# Shaping a nanobody against a sugar transporter IIB subunit

How does a nanobody grip a surface where greasy side chains lie beside both kinds of charge? Covering a hydrophobic patch is favorable, but any polar group buried along the way needs a partner to replace the water it loses. That is the problem posed by this site on subunit IIB of a PTS sugar transporter from the Terrabacteria group.

The target sequence: MKRIIVACQGAVATSTIVKSKLKNFLDENGLEGQYEIVQCKVSEAQAKSRNADLCLETTQIVGEFFCPTYSAVPFLTKRGLPELKEKILEALK

The starting nanobody: QVQLVESGGALVQPGGSLRLSCAASGFTARDYLSRWYRQAPGKEREWVAGMNKNGNLISYEDSVKGRFTISRDDARNTVYLQMNSLKPEDTAVYYCNVVAHRNYWGQGTQVTVSS

A model of the two together, with the target as the first chain:
Amino acid sequence: MKRIIVACQGAVATSTIVKSKLKNFLDENGLEGQYEIVQCKVSEAQAKSRNADLCLETTQIVGEFFCPTYSAVPFLTKRGLPELKEKILEALK
Amino acid sequence: QVQLVESGGALVQPGGSLRLSCAASGFTARDYLSRWYRQAPGKEREWVAGMNKNGNLISYEDSVKGRFTISRDDARNTVYLQMNSLKPEDTAVYYCNVVAHRNYWGQGTQVTVSS
Repeated sequence: MKRIIVACQGAVATSTIVKSKLKNFLDENGLEGQYEIVQCKVSEAQAKSRNADLCLETTQIVGEFFCPTYSAVPFLTKRGLPELKEKILEALK
Repeated sequence: QVQLVESGGALVQPGGSLRLSCAASGFTARDYLSRWYRQAPGKEREWVAGMNKNGNLISYEDSVKGRFTISRDDARNTVYLQMNSLKPEDTAVYYCNVVAHRNYWGQGTQVTVSS
């Protein structure tokens, strides 16, 4: 079971959109039923990353955590999305 | 090209100490974060300690805090776990995890704490 964090600075709507897009992407890539997505605030994400496989922040510039961490902005803007998708799949191998 | 080799696992008595090593061959110094996990028989693998790329952010699982210390030697690309005041509950296979562009896992090293 892979643990994935989606962290936001306060805009729950944005992290919910990212979670939905991430779920669709992972299910299309054969990971349905093999992951768990936890939404939280950025202030909580560092502690949760200690036992996570991936963290996506909804901000352009992301903090340093205890797991692979990337900006989820490409899910919203489409710019750099293929590169982000590749990083996500690599982190979850 | 890349390789993780754990060592240092042994049988020790309660109250003893061990230092685990994880040689991270093929990685660029300070360009990876590192974590230690452990797995006891019949249990889930659990996180023990973690260190970020810069080495300035370190965290421990509550039951090992104050007894275990994660550290890193950048010149040797080696991550350490110093384990003091060992208890029977610490018995497990300990795994080194290095995160660069993806997760890399070592083969594990057995630590047994028994009288």

Residues are numbered sequentially along each chain, without an antibody numbering scheme. All structures and effects on binding here are computed from a model's assessment of the predicted interface, not measured. Each candidate is made from, and compared with, the best so far, called the working design.

1. What happens when G50M puts a side chain on a CDR2 glycine? The candidate ranks worse. The binder's G50 only grazes the target's F66, and with methionine the model cannot place the nanobody reliably. There may be too little room here for a long side chain, and the starting design stays.

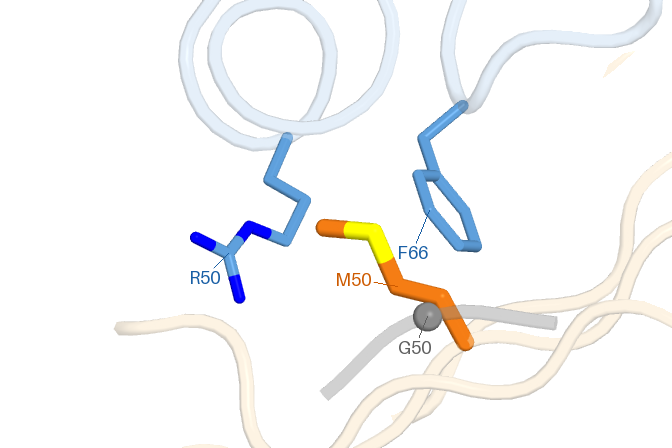
G50M near target R50 and F66, with the old side chain in gray, the new one in orange and target residues in blue. Each close-up shows one of several predicted models, with close polar atoms joined by dashes; the text goes by what most predictions agree on, which may be fewer bonds.

2. How do L33I in CDR1 and N54R in CDR2 fare together? The pair ranks better and is carried forward. Isoleucine rests against the target's F66 and C67, just as leucine does. N54 has no consistent partner, whereas the longer, positive arginine forms a salt bridge with the target's E64. That bridge is a plausible source of the gain, but neither edit is tested alone.

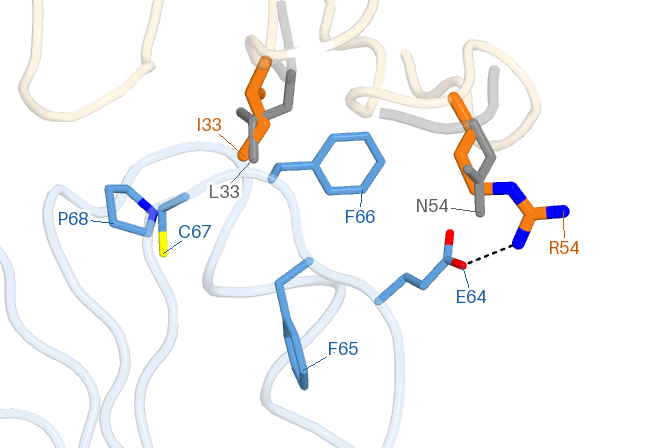
L33I and N54R with target E64, F66 and C67.

3. What about N56W and L57P, side by side in CDR2? This candidate ranks worse and is set aside. In the working design, N56 brushes the target's E64 while L57 lies against Q46, E64 and F66. With both edits, no dependable binding pose emerges. Tryptophan adds bulk and proline constrains the backbone, so either could be responsible.

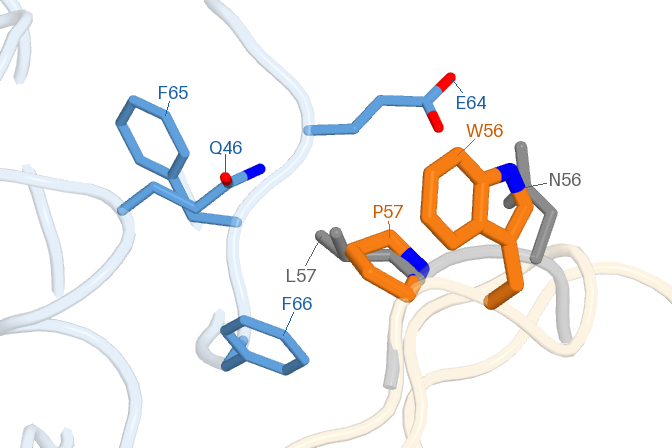
N56W and L57P with target Q46, E64 and F66.

4. What does H101R do in CDR3? The ranking hardly moves. Histidine makes glancing contact with the target's E90 and A91, and arginine merely skims E90. Opposite charges are close but form no salt bridge in this model, and the working design keeps H101.

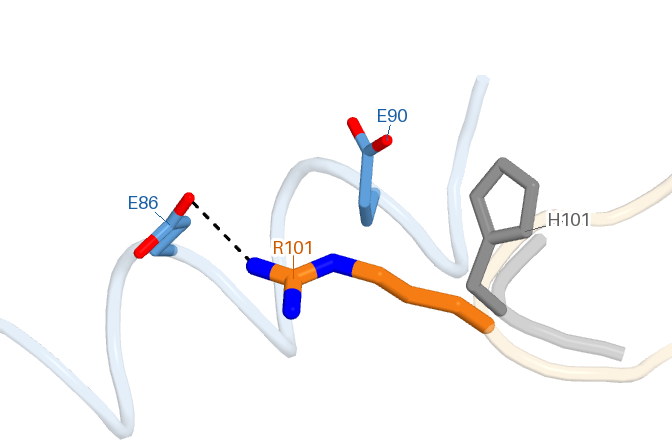
H101R near target E86 and E90.

5. And R102N, one step along the loop? It ranks about the same and is not kept. R102 has a salt bridge to the target's E90 but also sits against the like-charged K93. Neutral asparagine gives up both and still touches E90. Elsewhere, the binder gains hydrogen bonds from the Y60 backbone to target R50 and from N103 to the E90 backbone, while its W47 loses contact with target N51. These gains and losses may simply cancel.

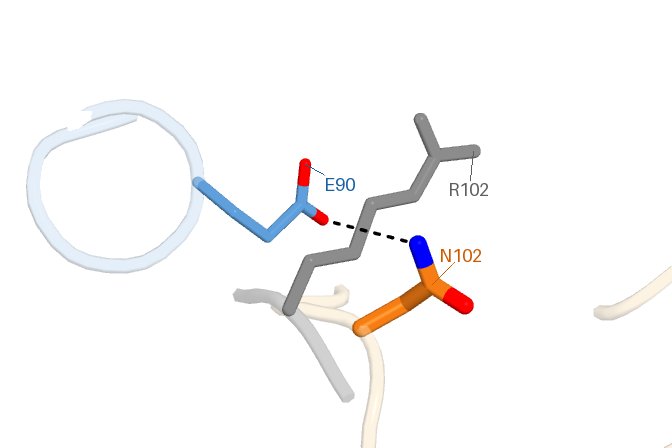
R102N beside target E90, with the old binder overlaid on the new pose.

6. How does N103H affect CDR3? The result ranks better, becoming the working design. Asparagine hydrogen-bonds to the backbone of the target's A91. Histidine instead bonds to the backbone of D53 and lays its ring against that residue. Meanwhile, the binder's H101 gains a backbone-to-backbone hydrogen bond with A91. The loop now has anchors on two separate stretches of the target, which probably explains the improvement.

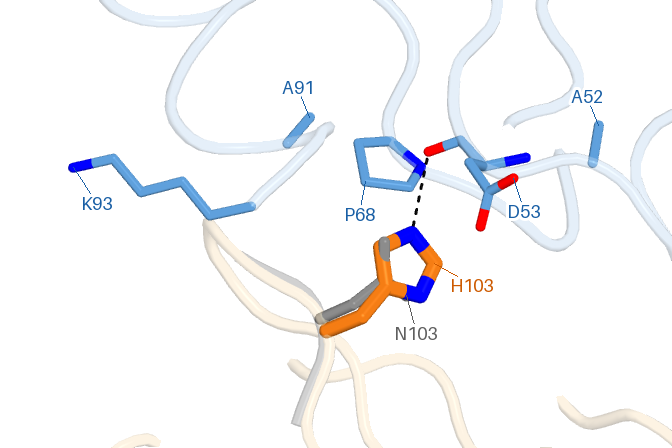
N103H with target D53, P68 and A91.

7. What does H101R do with H103 in place? This time it ranks better and is adopted. Arginine keeps the backbone bond to the target's A91, and adds close contact and a salt bridge with E90. The same edit makes little difference in candidate 4, so the loop's new anchoring likely positions the arginine to use its charge.

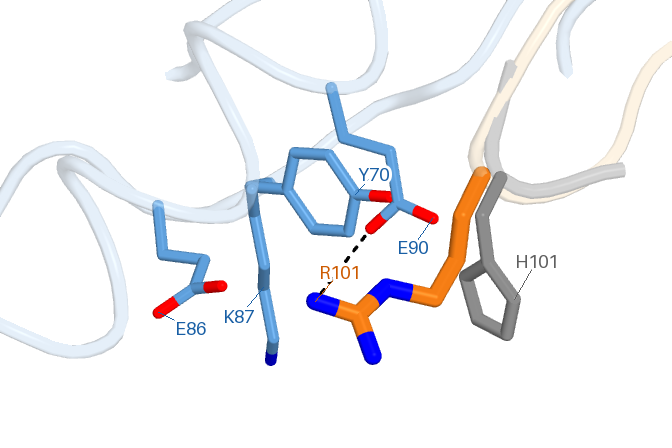
H101R with target E86, K87 and E90.

8. How does G50D play out in CDR2? It ranks far worse, so glycine stays. Glycine's faint contact with the target's F66 gives way to a complex the model cannot settle. Aspartate might be expected to suit the target's nearby R50, but it fares poorly, as does uncharged methionine. Crowding would account for both, perhaps compounded here by burying a charge.

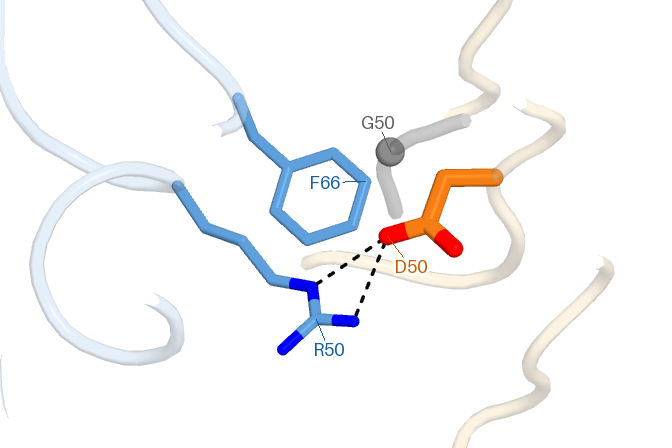
G50D near target R50 and F66.

9. What comes of combining V99P and R101S in CDR3? The combination ranks far worse and is dropped. Proline still meets the target's P68, as valine does. Serine barely reaches E90 and A91, losing both the salt bridge and the backbone bond made by R101. Those losses are an obvious suspect, though proline could also distort the loop.

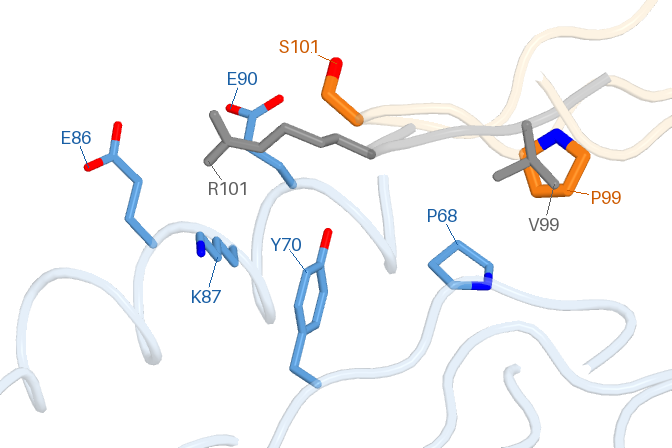
V99P and R101S with target P68, K87 and E90.

10. What about V99A on its own? Alanine ranks better and joins the working design. It keeps valine's contact with the target's P68 using a smaller side chain. The binder's H103 now also reaches P68, and R101 leans against the target's K87, although R102 comes near the like-charged K93. Trimming the side chain may let the loop nestle closer.

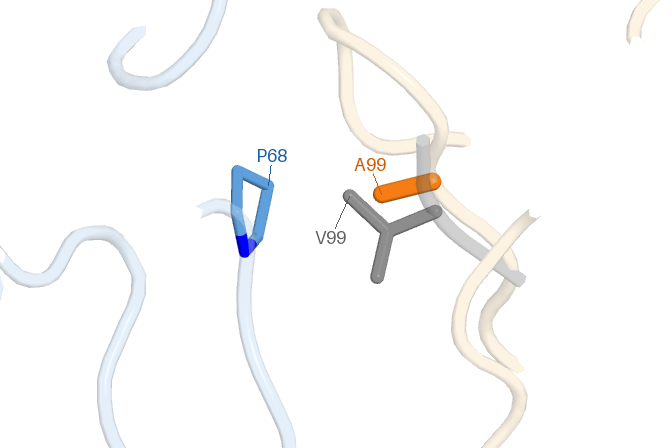
V99A beside target P68.

11. How is H103E received in this loop? It ranks far worse, and histidine remains. H103 hydrogen-bonds to the target's D53 backbone and fits against D53, P68 and A91. With glutamate, the predicted pose is unreliable. Unlike asparagine and histidine, glutamate normally has no side-chain hydrogen to donate, and its negative charge may be repelled by D53.

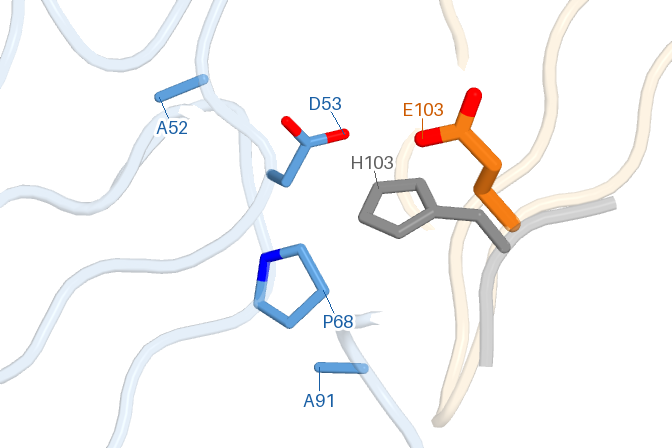
H103E with target D53, P68 and A91.

12. What follows from R35W, at the end of CDR1? The candidate ranks far worse and is discarded. The binder's R35 hydrogen-bonds to the target backbone at S49, R50, A52 and F66. With tryptophan, the model finds no convincing arrangement. A rigid indole presumably cannot replace the spread of donors on arginine's flexible tip.

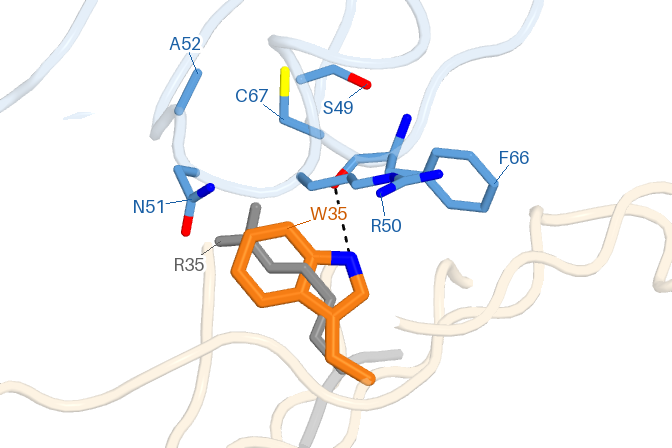
R35W with target S49, R50, A52 and F66.

13. How does R35F compare with the working design? It too ranks far worse, leaving R35 in place. Phenylalanine's ring has no donor for the target backbone groups that arginine engages, and again the pose is uncertain. The two aromatic edits suggest that this spot needs hydrogen bonds more than hydrophobic bulk.

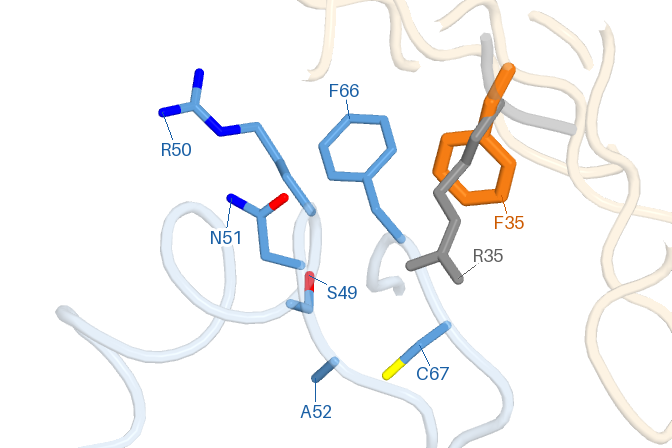
R35F with target S49, R50, A52 and F66.

14. What does L57P do by itself in CDR2? Proline ranks far worse and is not retained. Leucine's contacts with the target's Q46, E64 and F66 disappear, and the nanobody shifts. The binder's R35, W47 and I58 now press against F66, but I33 loses it, and R35 loses its bonds to the target's S49 and R50 backbone. Leucine seems to help set the whole pose, and proline alone could account for candidate 3.

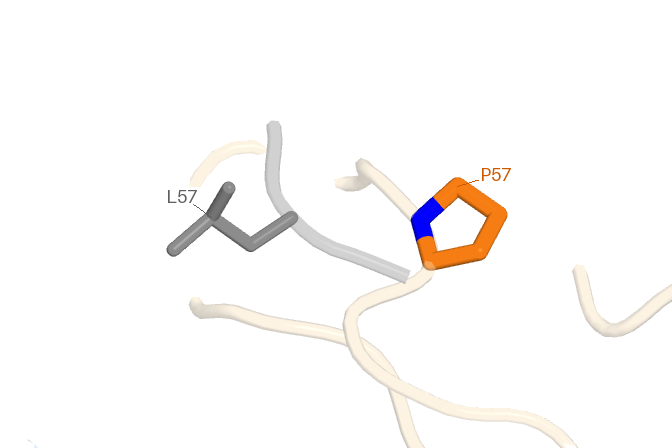
L57P with the old binder overlaid on the new pose, and no target residue close enough to be drawn.

15. What is the effect of D31N in CDR1 with K53R in CDR2? The two leave the ranking essentially unchanged and are not carried forward. Position 31 has no lasting target contact with either residue. K53 has none either, and arginine only brushes the target's P68 and Y70. The binder's I33 gains contact with P68, but its Y37 loses a hydrogen bond to target N51, and its N52 and L57 lose their hold on E64. The rearrangement apparently brings no net benefit.

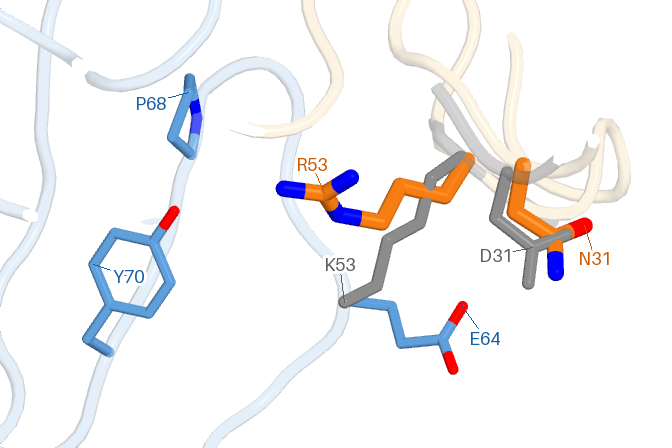
D31N and K53R with target E64, P68 and Y70.

16. How does S59V fare in CDR2? Valine ranks far worse, so serine stays. Both sit against the target's R50 and F66, but only serine's hydroxyl can hydrogen-bond to R50. The binder's Y37 also loses its bond to target N51. Keeping the packing seems a poor substitute for these polar links.

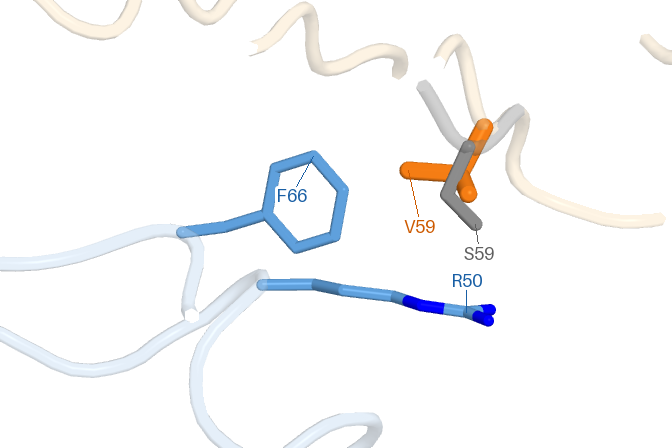
S59V with target R50 and F66.

The best design overall is candidate 10, which carries L33I, N54R, V99A, H101R and N103H. It ranks far better than the start, and its interface is predicted with confidence.

Its sequence: QVQLVESGGALVQPGGSLRLSCAASGFTARDYISRWYRQAPGKEREWVAGMNKRGNLISYEDSVKGRFTISRDDARNTVYLQMNSLKPEDTAVYYCNVAARRHYWGQGTQVTVSS

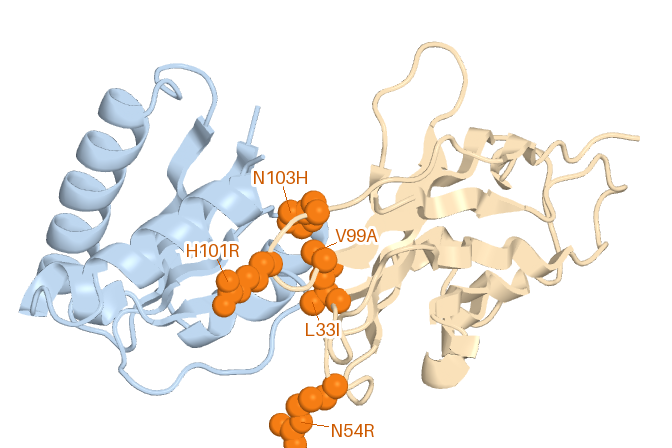
The final complex, with the target in pale blue, the binder in pale orange and side chains that differ from the start as orange spheres.

What does this target want from a binder? The predictions favor aliphatic side chains at binder positions 33 and 57 around the target's F66, surrounded by well-placed polar groups. The binder's R35 supplies donors to the target backbone, and its small hydroxyl-bearing S59 pairs with target R50. In the framework, Y37 bonds to target N51 and W47 covers R50 and N51, while in CDR2, N52 and R54 engage target E64. In CDR3, the models prefer a small alanine at 99 against target P68, histidine at 103 bonding to the D53 backbone and, with that histidine present, arginine at 101 pairing with E90.

Binder positions 31, 53 and 102 appear more forgiving of the edits tried. The predictions argue against adding a side chain at 50, an aromatic ring at 35, proline at 57, a hydrophobic replacement for the hydroxyl at 59, or a negative charge at 103.